# Designing a minibinder against elongation factor Ts

The target is elongation factor Ts from *Synechococcus elongatus*, the nucleotide exchange factor for EF-Tu. The binding site combines helices, strands and loops in the body of the protein with its alanine-rich C-terminal helix.

Target sequence: MAEISAKLVKELREKTGAGMMDCKKALNENDGDLQKAIEWLRQKGIASAEKKSGRTAAEGLVGSYIHTGGRVGVLVEVNCETDFVARGDKFQELVRSIAMQIAACPNVEFVKVEDIPAEIAEREKAIEMGRDDLANKPENIREKIVVGRIEKRLKELTLLDQPYIRDPNISVAELVKQSIAELGENIQVRRFTRFVLGEGIEKAESDFAAEVAAQAAAAQS

Starting binder, 63 residues in three helices: SEEKDDELIVSVFYLLRKRKHRMSKKQLKEKKREAMDILKKAGISERVKNAVKTLFDLVIKKK

Co-folded model of the target and the binder:
Amino acid sequence: MAEISAKLVKELREKTGAGMMDCKKALNENDGDLQKAIEWLRQKGIASAEKKSGRTAAEGLVGSYIHTGGRVGVLVEVNCETDFVARGDKFQELVRSIAMQIAACPNVEFVKVEDIPAEIAEREKAIEMGRDDLANKPENIREKIVVGRIEKRLKELTLLDQPYIRDPNISVAELVKQSIAELGENIQVRRFTRFVLGEGIEKAESDFAAEVAAQAAAAQS
Amino acid sequence: SEEKDDELIVSVFYLLRKRKHRMSKKQLKEKKREAMDILKKAGISERVKNAVKTLFDLVIKKK
């Protein structure tokens, strides 16, 4: 058996937040390959989180985020099982990250697909069924194409299906599952609201590149 | 600071998601190049640049 260095275990622990013994096991199972060990731990965490997802979670936090400049504000309720976890730094950091995610995703109106009202789903279906690019296709083929399009459009409206802003290689759903595994409790994003200054009122848009430059300059000040 | 980096990511993500439906794949690639150049010249951290790059790539792939 190859010995896994303490330095490599420490690096994995720093990258993943997993316990020391779990990091040692992951490296042993993956012959010291750091990237494979990271993925191994991610998959284990997802499976563990799924086992906990049915537990009642009535504790938690109402988190908030006001984006710089005061133009976007978010309130979000995130539940966990105990007050101990709710008061913990890691849970509070998760809640703030979710609030920031909501602020960054102006098109997101629901936590998950199951929350989308049937009338909205039916409206999207009617729009997709009426598109000209389907006019010459048999009805059974049109229906299959429309189902796929609706699924994509509905996922665009849900928080859990969005790429996480700090690591867009994972979804917000995966972030939540990783947090369940780390904290040992069920965690659910229950609901949110978002205000955007001037939403629904016509206003001129600024240039995209100019906006990025202004934000980058502000971040360096 | 890590907080300012996160705020920048939120701002860029918001702008891109708000405007992506009005842009072609070609236009999105142009905006990606412009944004990455601006962030590089401003000395923005690699963490922010990588998040923004990945986000653009995901949006472009879905076009």

All structures here are computer models, and all effects on binding are predicted from them, not measured. Swaps are always in the binder, and residues numbered above 63 belong to the target.

## Helices 1 and 2 and the following loop

Problem 1. What is Glu7→Tyr likely to do to binding?

Solution. Likely diminish it, so the starting design stays. On helix 1, Glu7 only grazes the target, whereas tyrosine rests against target Tyr65 and Thr68 and hydrogen-bonds to Arg96. However, binder Glu3 loses its salt bridge to that arginine, and Asp6 and Leu8 lose some packing. The ring may cost its neighbours more than it adds.

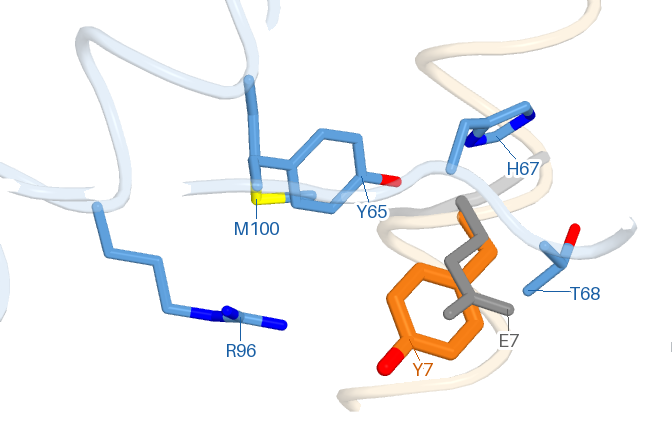
Glu7→Tyr, with the old side chain gray, the new one orange, and target residues including Tyr65, Thr68 and Arg96 blue. Only one of the repeated predictions is pictured each time, with dashes for its possible hydrogen bonds; the text goes by what most predictions agree on, which may be fewer bonds.

Problem 2. Is predicted binding gained or reduced with Ala42→Tyr?

Solution. Slightly gained, and this becomes the best design so far. Ala42, on helix 2, scarcely reaches the target's C-terminal helix. Tyrosine lies against Ala216 and Ala217 there, whose small side chains plausibly leave room for a broad ring.

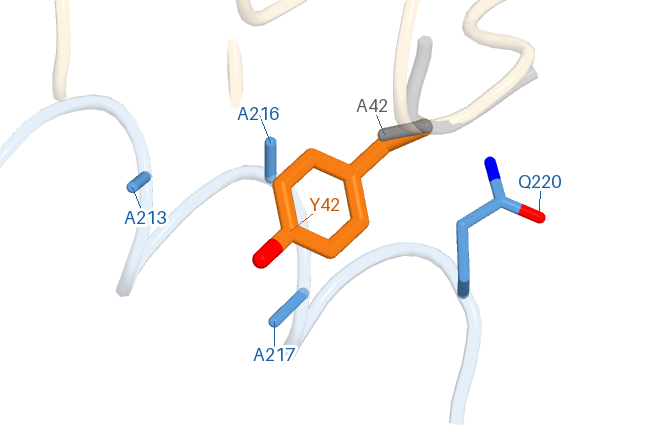
Ala42→Tyr beside target Ala213, Ala216, Ala217 and Gln220.

Problem 3. What does Tyr14→Ala + Lys31→Tyr do to the strength of the complex?

Solution. It is predicted to weaken it, and both swaps are dropped. On helix 1, alanine retains the contacts with target Ala104 and Pro106, and on helix 2, either residue 31 meets target Phe208. Unchanged partners explain little. Alanine probably buries less surface than the ring did, but either swap could be responsible.

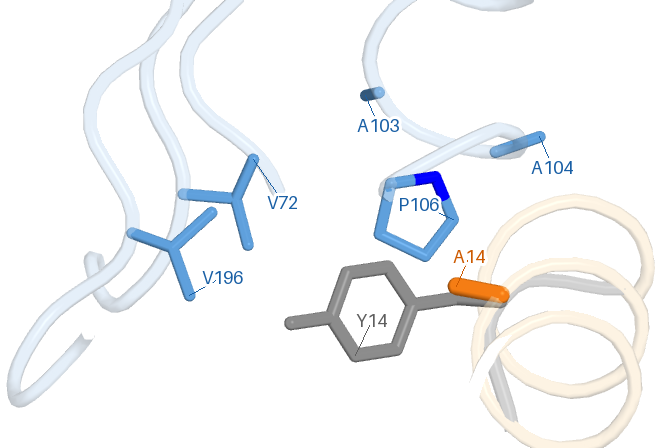
Tyr14→Ala near target Val72, Ala104, Pro106 and Val196.

Problem 4. Categorise Glu34→Gln + Ile44→Met: affinity-enhancing, affinity-reducing or affinity-neutral.

Solution. Affinity-reducing in the prediction, so neither is kept. Residue 34, on helix 2, only brushes target Ala209 in either form. Ile44, in the following loop, sits against target Ala216 and Gln220, which methionine hardly touches. A flexible chain may fill this spot less well than a branched one, though its effect is not isolated.

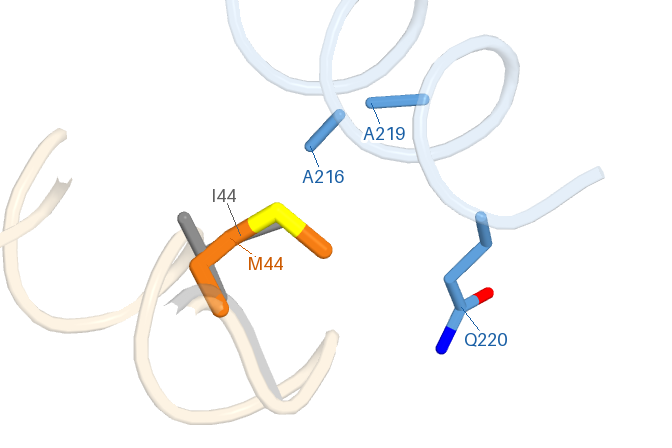
Ile44→Met beside target Ala216, Ala219 and Gln220.

## Around target Pro106 and Ala216

Problem 5. How does Phe13→Tyr + Arg17→Leu compare in affinity with the best design so far?

Solution. It is predicted to outperform it, and both helix 1 swaps carry forward. Residue 13 keeps target Ile165 and trades Pro168 for Cys105. Leu17 gives up arginine's hydrogen bond to target Gln162 but still covers Cys105 and Pro106, while binder Leu55 gains packing against Pro163, Ile165 and Pro168. Together, the swaps may better match this largely nonpolar surface.

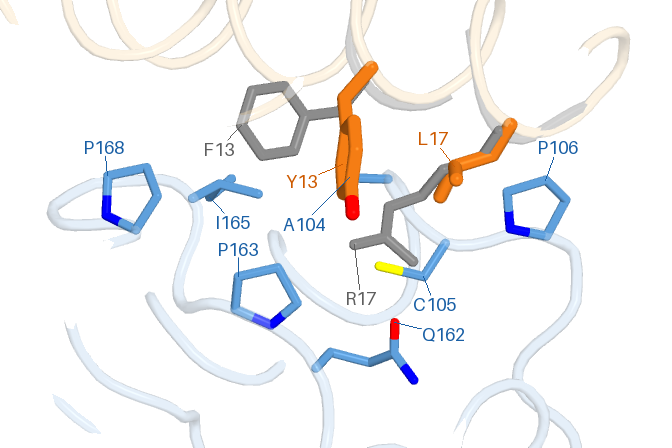
Phe13→Tyr + Arg17→Leu with target Cys105, Pro106, Gln162 and Ile165.

Problem 6. What is Ile44→Leu likely to do to binding?

Solution. Likely nothing, so Ile44 stays. Leucine keeps target Ala216 but lets go of Gln220, which gains a backbone hydrogen bond involving binder Tyr42. Small gains and losses between these similarly sized hydrophobic residues appear to cancel.

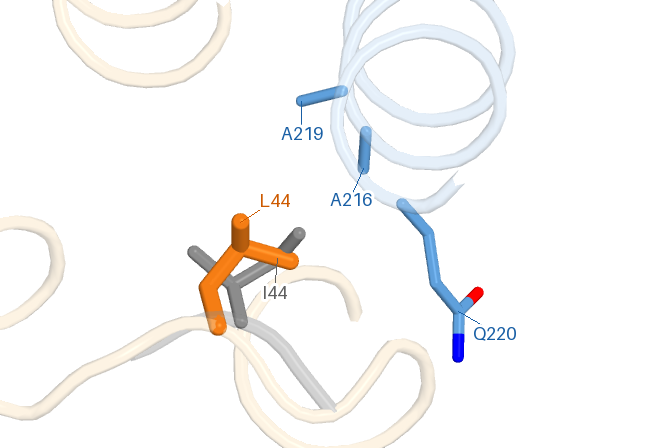
Ile44→Leu beside target Ala216, Ala219 and Gln220.

Problem 7. Is predicted binding gained or reduced with Tyr14→Phe + Ala51→Ile?

Solution. Gained in the model, making this the best design so far. Without the hydroxyl, ring 14 reaches target Val72 and Val196 as well as Ala104 and Pro106, and its backbone hydrogen-bonds to that of Ala104. On helix 3, Ile51 adds target Arg166 to alanine's contact with Pro168. Both swaps plausibly bury more nonpolar surface, so neither earns sole credit.

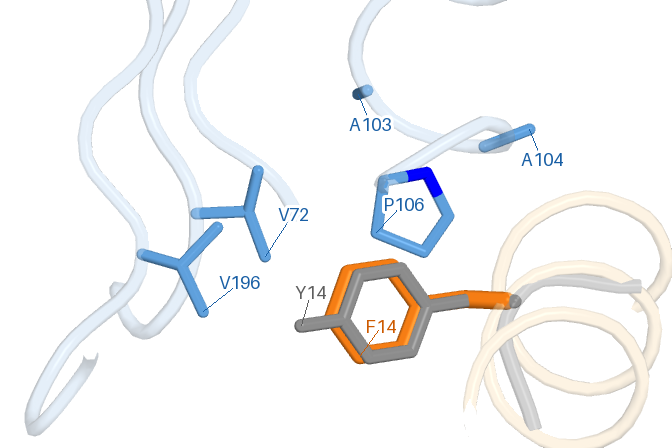
Tyr14→Phe among target Val72, Ala104, Pro106 and Val196.

Problem 8. What does Glu7→Ser + Phe14→Tyr do to the strength of the complex?

Solution. It slightly weakens the modelled complex and is set aside. Ser7 hydrogen-bonds to target Thr68, which glutamate had leaned against. Restoring Tyr14 forfeits target Val72, Val196 and the backbone bond to Ala104. This suggests that the nonpolar pocket disfavours a hydroxyl, although serine may contribute.

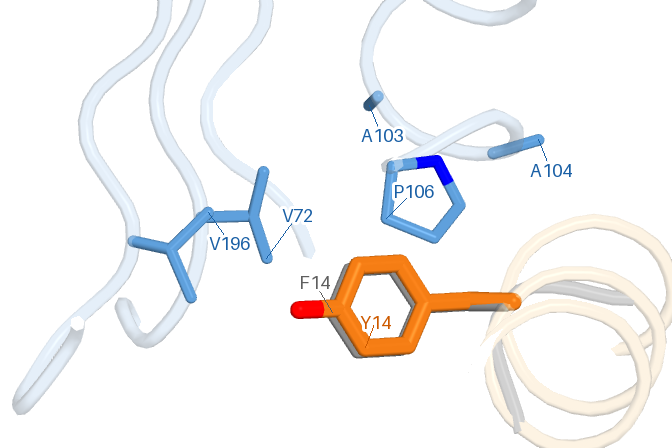
Phe14→Tyr among target Val72, Ala104, Pro106 and Val196.

## Around target Phe208 and Pro168

Problem 9. Categorise Glu34→Gln alone: affinity-enhancing, affinity-reducing or affinity-neutral.

Solution. Affinity-neutral as computed, so Glu34 remains. Glutamate skims target Ala209 and glutamine skims Phe208 and Ala209, so the charge seems unimportant at this fringe. That points to methionine as the likelier culprit in Problem 4, though the surrounding design has since changed.

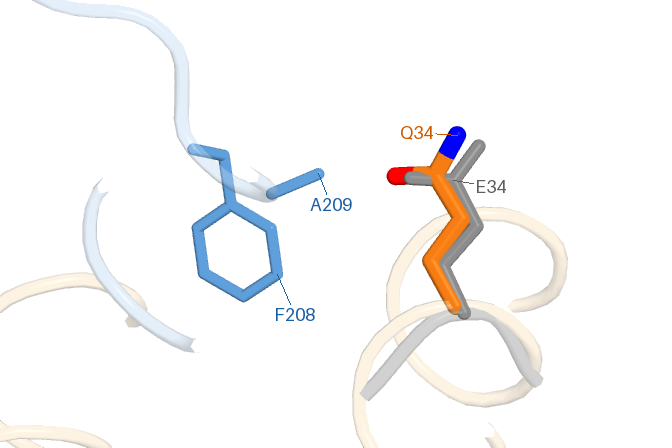
Glu34→Gln near target Phe208 and Ala209.

Problem 10. How does Ile51→Asn + Lys62→Glu compare in affinity with the best design so far?

Solution. Its predicted affinity is a close match, and it is not adopted. Asn51 keeps target Pro168 and replaces packing against Arg166 with hydrogen bonds to the backbone of Ile165 and Arg166. Near the end of helix 3, Glu62 loses lysine's backbone hydrogen bond and most of its contact with target Lys152, despite the now opposite charges. Polar bonds may substitute for packing at 51, or the swaps may offset each other.

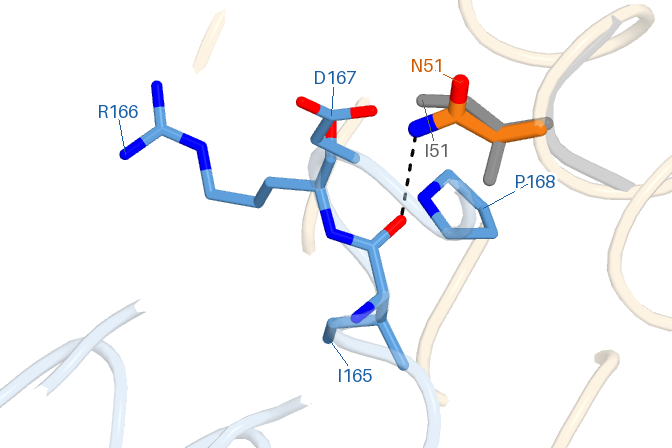
Ile51→Asn beside target Ile165, Arg166 and Pro168.

Problem 11. What is Leu58→Lys likely to do to binding?

Solution. Likely nothing, and helix 3 keeps Leu58. Lysine preserves the contact with target Pro163 and adds Pro168, while binder Leu55 loses Pro163. The hydrocarbon stem of lysine can apparently stand in for leucine here.

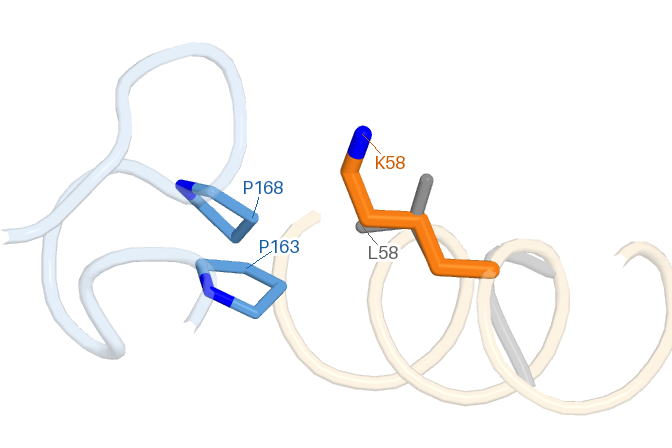
Leu58→Lys beside target Pro163 and Pro168.

## The binding face of helix 1 and its neighbours

Problem 12. Is predicted binding gained or reduced with Tyr13→Trp + Lys31→Tyr?

Solution. Reduced in the model, so both are discarded. Trp13 holds target Ile165 but shifts from Cys105 to Ala104, and binder Leu55 loses Pro163, perhaps because of the larger ring. Tyr31 meets target Phe208 just as lysine did, but it also featured in Problem 3 and may share the blame.

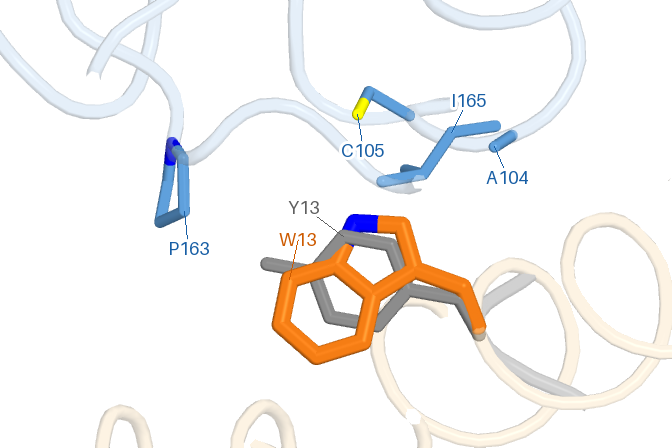
Tyr13→Trp with target Ala104, Cys105, Pro163 and Ile165.

Problem 13. What does Lys4→Ile + Ile51→Trp do to the strength of the complex?

Solution. It is predicted to weaken it greatly, and neither swap survives. Early in helix 1, Ile4 keeps target Ala219 but cannot make lysine's hydrogen bond to the Ser221 backbone. Trp51 keeps target Arg166 but loses Pro168, and binder Asp6 and Leu8 also lose packing. A missing polar anchor and a bulky ring may together unsettle the interface.

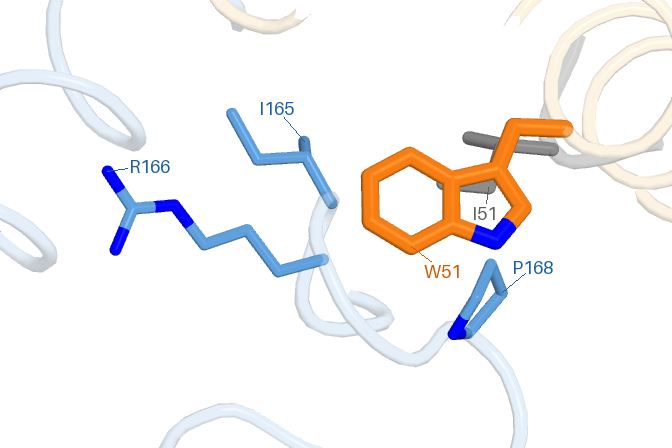
Ile51→Trp beside target Ile165, Arg166 and Pro168.

Problem 14. Categorise Val12→Tyr + Phe14→Leu: affinity-enhancing, affinity-reducing or affinity-neutral.

Solution. Strongly affinity-reducing by prediction, so both are rejected. Val12 hardly reaches target Val212, whereas tyrosine presses against Val212 and Gln215 and hydrogen-bonds to the backbone of Val212 and Ala216. Yet Leu14 loses packing with target Val72, Ala104 and Val196, and binder Glu3 loses its salt bridge. Leucine may underfill the pocket, or Tyr12 may displace helix 1.

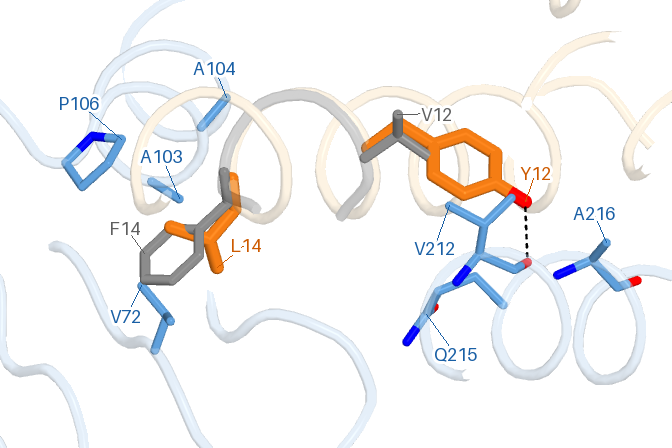
Val12→Tyr + Phe14→Leu with target Val72, Ala104, Pro106, Val212 and Gln215.

## The whole interface

The best design overall comes from Problem 7. It carries Phe13→Tyr + Tyr14→Phe + Arg17→Leu + Ala42→Tyr + Ala51→Ile and is predicted to bind far better than the start, with a confidently modelled interface.

Final sequence: SEEKDDELIVSVYFLLLKRKHRMSKKQLKEKKREAMDILKKYGISERVKNIVKTLFDLVIKKK

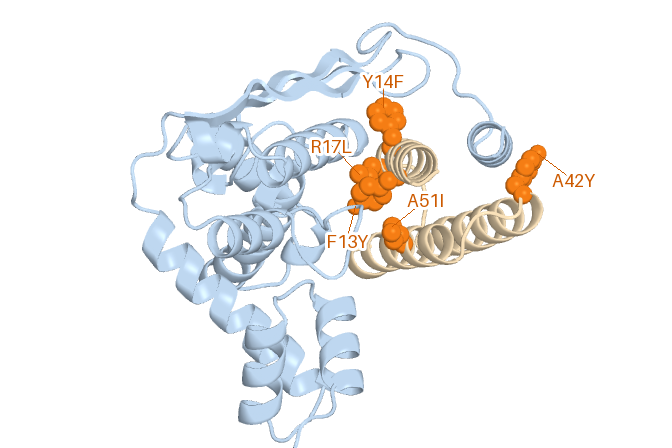
The final complex, with the target pale blue, the binder pale orange and the side chains that differ from the start as orange spheres.

The predictions favour a largely nonpolar centre on helix 1: phenylalanine at 14 among target Val72, Ala104, Pro106 and Val196, with Tyr13 and Leu17 around Cys105 and the unchanged Val10 alongside. Against the target's C-terminal helix, they favour tyrosine at 42, slightly, and isoleucine or leucine at 44. Position 51 appears to suit a medium-sized side chain that reaches both target Arg166 and Pro168. Binder Glu3, Lys4, Asp6 and Ser11 supply polar links, while positions 34 and 58 tolerate glutamine and lysine respectively.

The predictions disfavour tyrosine at 7. On the less certain evidence of paired swaps, they also argue against alanine, leucine or tyrosine at 14, tryptophan at 13 or 51, tyrosine at 12 or 31, methionine at 44 and isoleucine at 4. Added bulk fares best where it covers open target surface without costing neighbouring residues their contacts.